# Editing a nanobody against the heme-degrading monooxygenase HmoA

The target was the heme-degrading monooxygenase HmoA from Actinomycetes.

Target sequence: MTVFVTVAAKVKPGSGPGFEEAFAKVSATVKGTPGHVSDRLLRDGSDADRFVLLGTWESEEKFRAWEDAPVHREMTVPFREFWAGPVERTIYHLAVDGADAPGAGR

Starting nanobody, numbered sequentially along the chain: QVQLVESGGGLVRTGGSLRLSCAASGSTSGSRRTKWYRQAPGLQREWIATISYAGPPEYASSVEGRFTGSRENEETVYLYLNNLEPEDTAVYYCEVWLHWQDETYWGQGTQVTVSS

All structures and binding effects described here were computed, and none is an experimental measurement.

## 1. Trp97 to Phe and His99 to Tyr

The first mutant combined two CDR3 edits, Trp97 to Phe and His99 to Tyr, and was predicted to be beneficial. Trp97 had rested against target Arg73, whereas the smaller Phe found no steady partner. Tyr99 kept the histidine's packing on target Glu67 and Asp68 and its hydrogen bond to Asp68, but lost the bond to the Glu67 backbone.

These mostly lost contacts did not explain the gain, and neither edit could be credited alone. Both were carried into the new parent, the best design so far.

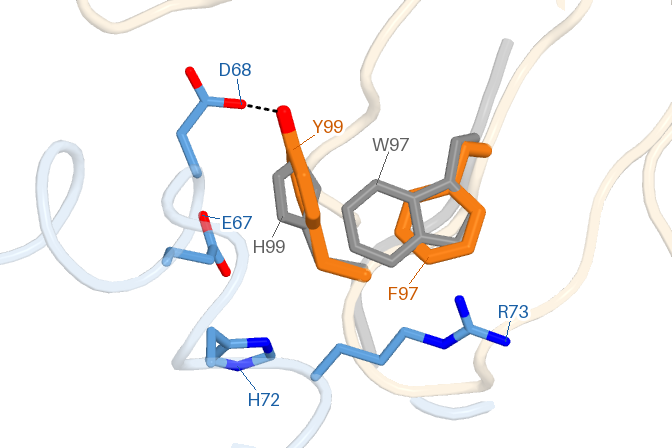
Trp97 to Phe and His99 to Tyr, with old side chains gray, new ones orange, and target Glu67, Asp68, His72 and Arg73 blue. Only one of the repeated predictions is pictured each time, with dashes for its possible hydrogen bonds; the text counts only contacts that most of the models share.

## 2. Ser52 to Leu

Changing Ser52 to Leu in CDR2 was predicted to be neutral. The serine had hydrogen-bonded to target Asp68, which leucine, lacking a hydroxyl, only grazed. The backbone of binder Tyr53 and Ala54 gained hydrogen bonds to the same aspartate, perhaps offsetting the loss. The parent was kept.

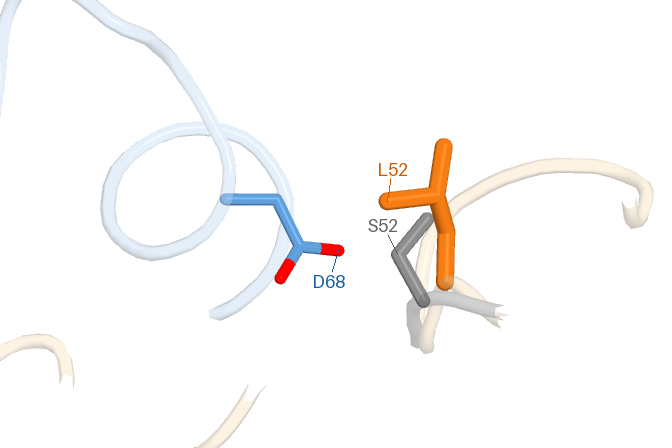
Ser52 to Leu beside target Asp68.

## 3. Ser31 to Gly

With Ser31 to Gly in CDR1, the modelled interface improved. The serine's hydrogen bond to target Glu67 disappeared, leaving glycine in faint contact with Glu67 and Arg89. However, binder Tyr53 and Ala54 gained backbone hydrogen bonds to target Asp68. In this parent, removing the side chain may have let the neighbouring loop settle against the target. The mutant became the parent.

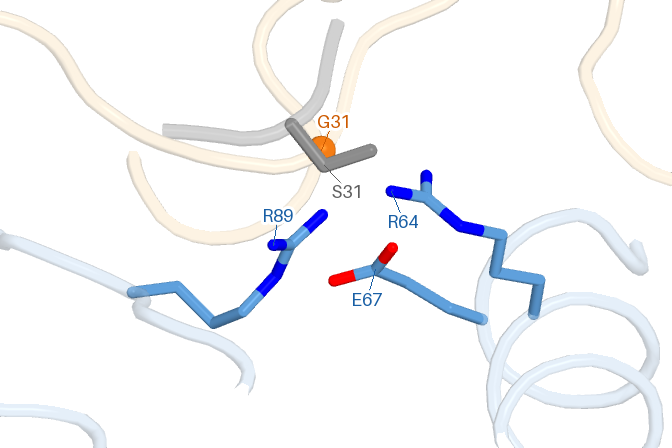
Ser31 to Gly with target Arg64, Glu67 and Arg89.

## 4. Trp100 to Tyr

The CDR3 edit Trp100 to Tyr lowered predicted affinity. Tryptophan had lain among target Val7, Trp66, His72, Thr76, Phe79, Val87 and Arg89, a largely hydrophobic pocket formed by helix, strand and loop residues. It had also hydrogen-bonded to target Glu67 and, through its backbone, to Trp83.

Tyrosine preserved the Glu67 bond but lost Val7, Trp66, Thr76, Phe79 and the Trp83 bond, suggesting that a single ring was too small to fill the pocket. Binder Gln101 and Asp102 lost packing as well, and the edit was discarded.

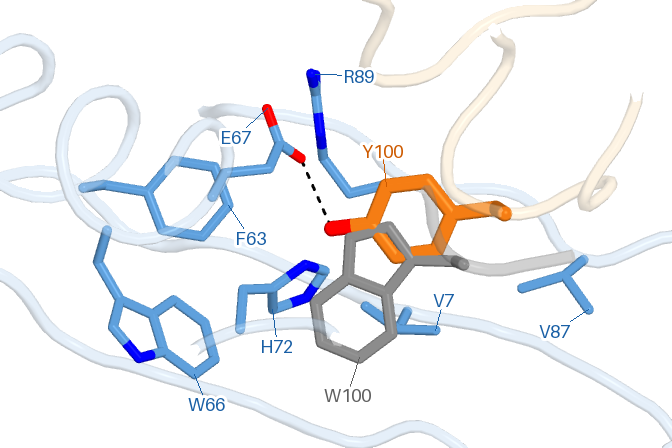
Trp100 to Tyr among target Val7, Phe63, Trp66, Glu67, His72, Val87 and Arg89.

## 5. Ser27 to Ala

Ser27 to Ala in CDR1 left predicted affinity about the same. Serine had only brushed target Glu88, and alanine made no lasting contact, so the hydroxyl probably contributed little. Binder Thr28 gained contacts with target Pro86 and Val87, but without a net benefit. The parent was unchanged.

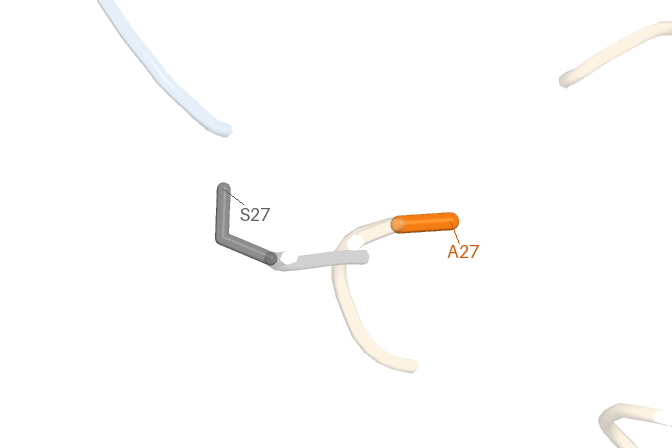
Ser27 to Ala, with the old binder laid onto the new pose and no target residue near enough to draw.

## 6. Ser27 to Glu

The Ser27 to Glu mutant was predicted to be neutral. The longer side chain traded a marginal contact with target Glu88 for packing on Pro86. Neither this contact nor the added negative charge seemed to matter much, as might be expected at the rim of an interface. The edit was not retained.

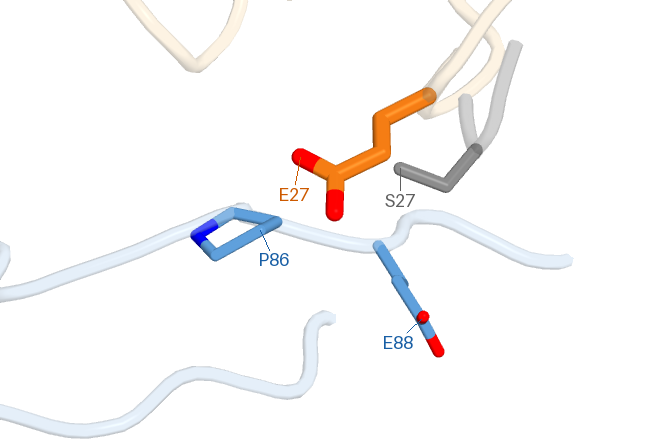
Ser27 to Glu near target Pro86 and Glu88.

## 7. Ser27 to Gly and Trp100 to Tyr

Pairing Ser27 to Gly with Trp100 to Tyr was expected to hurt binding. Gly27 had no steady partner, and Tyr100 again reached only part of the pocket. Binder Asp102 also lost its salt bridge and packing with target Arg80. Because Trp100 to Tyr had been unfavorable alone, it was the likelier cause. Neither edit was kept.

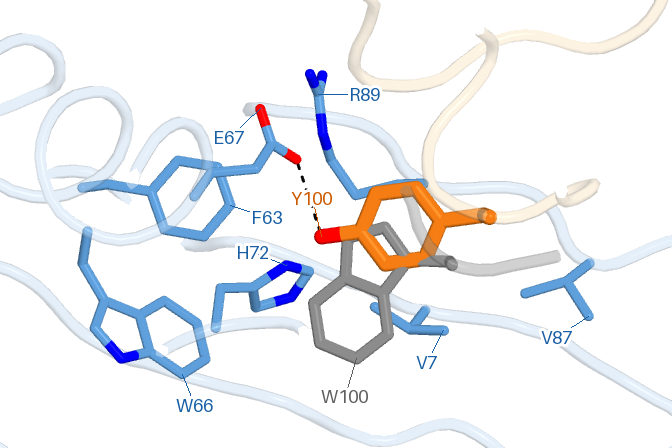
Trp100 to Tyr in the double mutant, with target Val7, Phe63, Trp66, Glu67, His72, Val87 and Arg89.

## 8. Ser27 to His

Ser27 to His made little difference to predicted binding. Like glutamate, histidine leaned on target Pro86, where serine had only skimmed Glu88. Small, acidic and aromatic replacements had thus behaved alike, suggesting that position 27 carried little of the interface. Serine stayed.

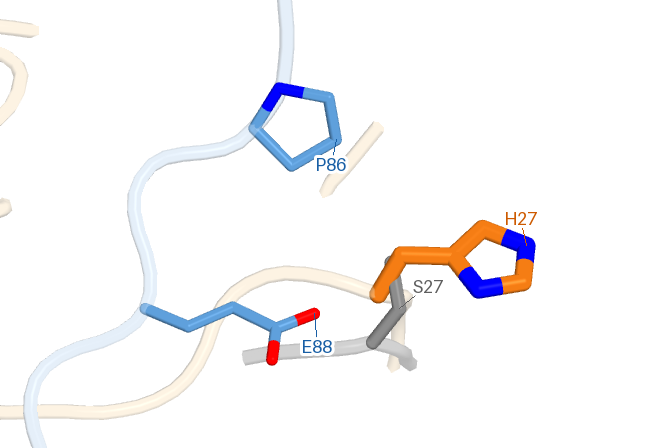
Ser27 to His near target Pro86 and Glu88.

## 9. Gly31 to Trp

Gly31 to Trp was predicted to be strongly deleterious. Glycine had sat just within reach of target Glu67 and Arg89, but the mutant could not be placed reliably on the target, so its contacts were unknown. A bulky indole may not have fitted in that space, or may have distorted CDR1. The parent kept its glycine.

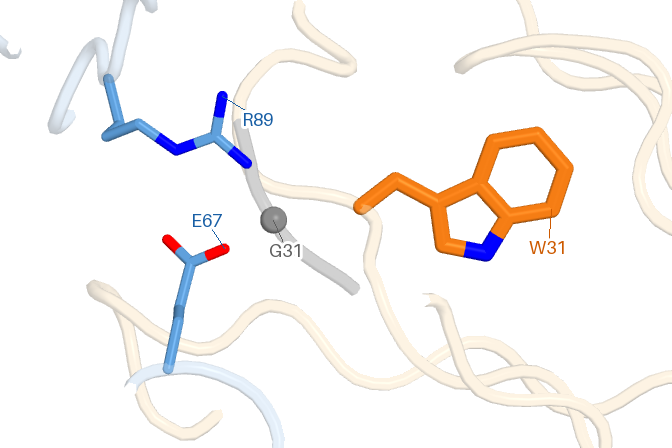
Gly31 to Trp, with the mutant laid onto the parent's pose beside target Glu67 and Arg89.

## 10. Tyr53 to Ser

Predicted affinity was higher after the CDR2 edit Tyr53 to Ser. Tyrosine had lain against target Arg64 and made a backbone hydrogen bond to Asp68, while serine made only glancing contact with these residues and Glu67.

The gains appeared elsewhere. Binder Arg33 formed a salt bridge with target Asp68, binder Ser52 hydrogen-bonded to that aspartate, and binder Trp100 reached target Phe63. Removing the ring may have allowed a closer fit that outweighed the hydrogen bonds lost, including those from binder Ala54 and Gln101. This mutant became the parent.

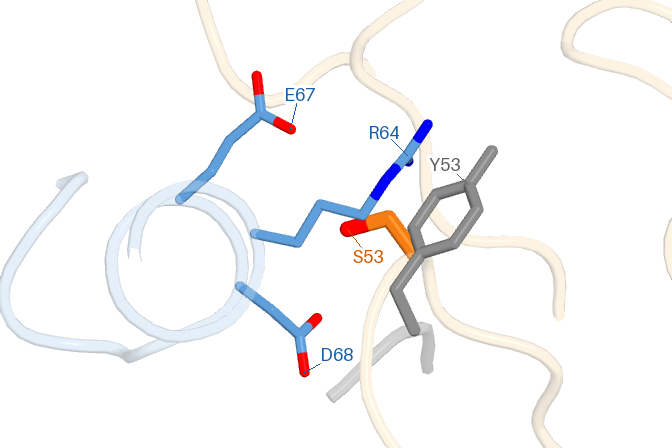
Tyr53 to Ser with target Arg64, Glu67 and Asp68.

## 11. Gly30 to Thr and Gly31 to Met

When Gly30 to Thr was combined with Gly31 to Met, the modelled interface deteriorated. Thr30, like glycine, scarcely met target Arg89. Met31 packed against that arginine, but binder Glu74 lost its salt bridge to it and binder Trp100 lost its packing on it. Methionine may have displaced better partners, or the loop may have needed glycine's flexibility. The two effects could not be separated, and both edits were dropped.

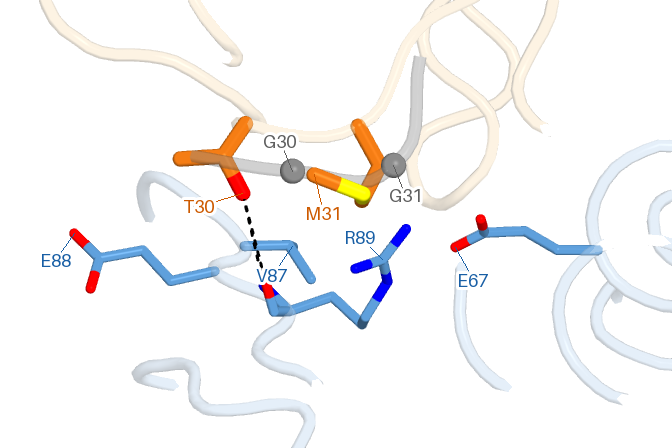
Gly30 to Thr and Gly31 to Met with target Glu67, Val87, Glu88 and Arg89.

## 12. Gln101 to Glu

Gln101 to Glu in CDR3 was expected neither to help nor to hurt. The two similarly shaped residues both packed against target Val87, while a hydrogen bond moved from the backbone of target Gly85 to that of Val87. Binder Glu74 lost its salt bridge with target Arg89. Shape may have mattered more than charge at position 101, and the parent was retained.

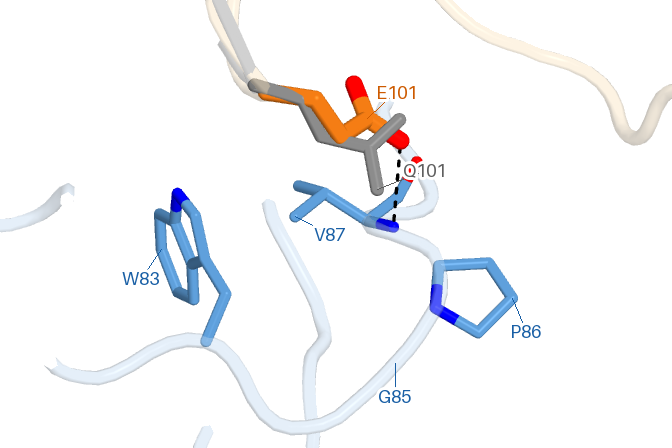
Gln101 to Glu beside target Trp83, Gly85, Pro86 and Val87.

## 13. Ala54 to Ser

The CDR2 edit Ala54 to Ser was predicted to be neutral. Serine preserved the packing on target Arg64 and added a hydrogen bond to Asp68, while binder Thr28 gained contacts with target Val87. A polar group must give up bonds to water to form one across an interface, which may explain the lack of benefit. Alanine remained.

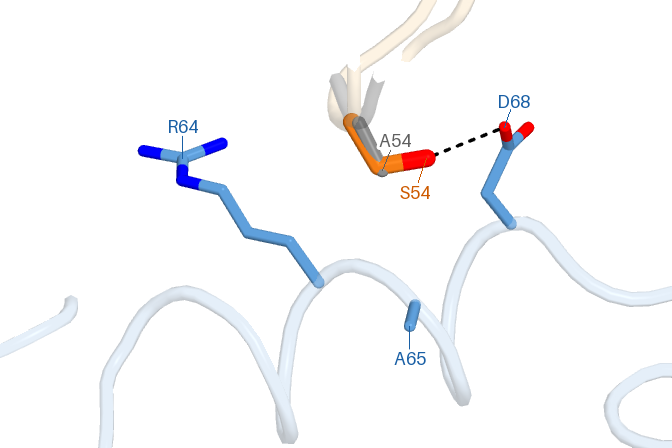
Ala54 to Ser with target Arg64, Ala65 and Asp68.

## 14. Gly31 to Ser

Reverting Gly31 to Ser left predicted affinity essentially unchanged. Serine regained its hydrogen bond to target Glu67 and packed against Arg89. In exchange, binder Glu74 lost salt bridges with target Arg64 and Arg89, and binder Trp100 lost its contact with Arg89. Glycine's advantage in mutant 3 therefore seemed to depend on its surroundings, which had then included binder Tyr53. The parent kept Gly31.

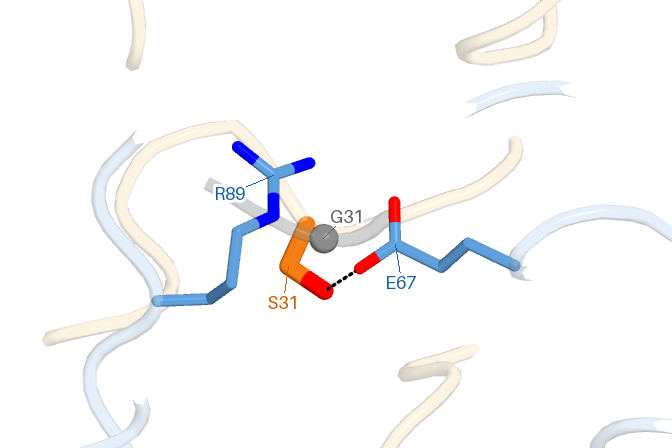
Gly31 to Ser beside target Glu67 and Arg89.

## 15. Gly30 to Asn and Tyr99 to Trp

The mutant carrying Gly30 to Asn and Tyr99 to Trp had much lower predicted affinity. Asn30 packed against target Arg89 and hydrogen-bonded to its backbone, and Trp99 kept the same kinds of contact with target Glu67 and Asp68 as tyrosine. Binder Ser53 gained hydrogen bonds to Asp68.

However, two contacts acquired in mutant 10 disappeared: binder Arg33 with target Asp68, and binder Trp100 with target Phe63. The added bulk may have shifted the loops, but the contacts did not account for so large a decline or show which edit caused it. Neither was kept.

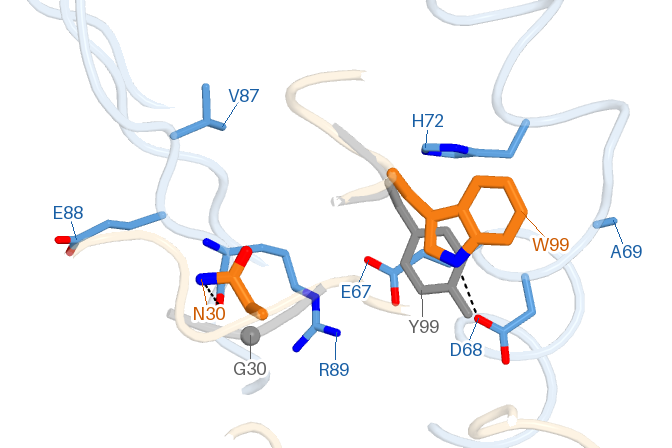
Gly30 to Asn and Tyr99 to Trp with target Glu67, Asp68, Ala69, His72, Val87, Glu88 and Arg89.

## 16. Gly31 to Asn and Trp100 to Ile

Together, Gly31 to Asn and Trp100 to Ile were expected to hurt binding severely. No dependable model of the complex emerged. Isoleucine has neither the broad ring nor the side-chain hydrogen-bond donor of tryptophan, so a poorly filled pocket was a plausible cause, consistent with the tyrosine mutants. Asn31 might also have contributed. The parent was retained.

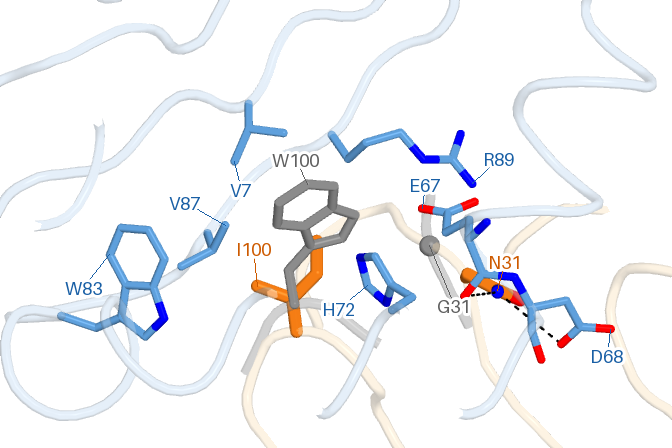
Gly31 to Asn and Trp100 to Ile with target Val7, Glu67, Asp68, His72, Trp83, Val87 and Arg89.

## 17. Ser52 to Leu

Ser52 to Leu, now made in a parent carrying Gly31 and Ser53, was predicted to be beneficial. Leucine replaced the hydrogen bond to target Asp68 with packing against it, and the backbone of binder Ser53 gained a bond to that aspartate. Binder Thr28 gained packing on target Pro86 and a hydrogen bond to the Val87 backbone. The costs were the salt bridges from binder Arg33 to target Asp68 and from binder Glu74 to target Arg64, along with the contact between binder Trp100 and target Val87.

The same edit had been neutral in mutant 2, where leucine hardly reached Asp68. The smaller residues at positions 31 and 53 may have let it sit closer. The edit was carried forward.

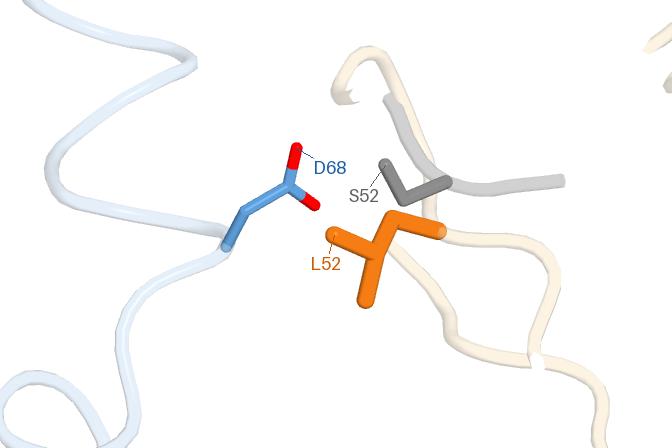
Ser52 to Leu next to target Asp68.

## The final design

Mutant 17 was the best design overall, with a confidently modelled interface and predicted binding far better than that of the start. It carried Ser31 to Gly, Ser52 to Leu, Tyr53 to Ser, Trp97 to Phe and His99 to Tyr.

Final sequence: QVQLVESGGGLVRTGGSLRLSCAASGSTSGGRRTKWYRQAPGLQREWIATILSAGPPEYASSVEGRFTGSRENEETVYLYLNNLEPEDTAVYYCEVFLYWQDETYWGQGTQVTVSS

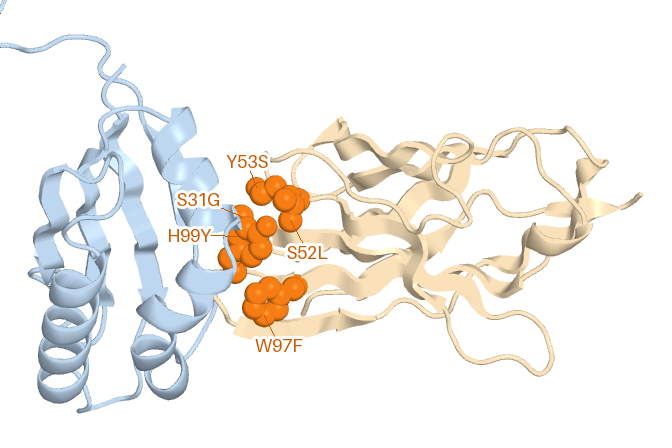
The final complex, with the target pale blue, the binder pale orange and the side chains that differ from the start as orange spheres.

## What HmoA wants from a binder

Above all, the predictions favored tryptophan at binder position 100, filling the pocket around target Val7, Trp66, Thr76 and Phe79 while hydrogen-bonding to Glu67. The rest of CDR3 supported it: Tyr99 lay against target Glu67 and Asp68, Phe97 met target Arg73 in the final model, and either Gln or Glu at 101 covered target Val87. Binder Asp102 paired with target Arg73 and Arg80, suggesting a place for an acidic residue, although it was never edited.

In CDR2, the predictions favored a small residue at 53 and, with Gly31 and Ser53 present, leucine at 52. The backbone of binder residues 53 to 55 then hydrogen-bonded to target Asp68. In CDR1, Thr28 and Ser29 bonded to the target backbone at Val87 and Arg89. Binder position 31 suited glycine or, depending on context, serine, while position 27 tolerated varied side chains.

The predictions argued against shrinking Trp100 or placing a bulky residue at 31. Replacing Gly30 and enlarging Tyr99 were also suspect, though tested only alongside other edits. Extra hydrogen bonds alone did not reliably raise predicted affinity, and an edit that was neutral in one parent could be worth retesting once its neighbours had changed.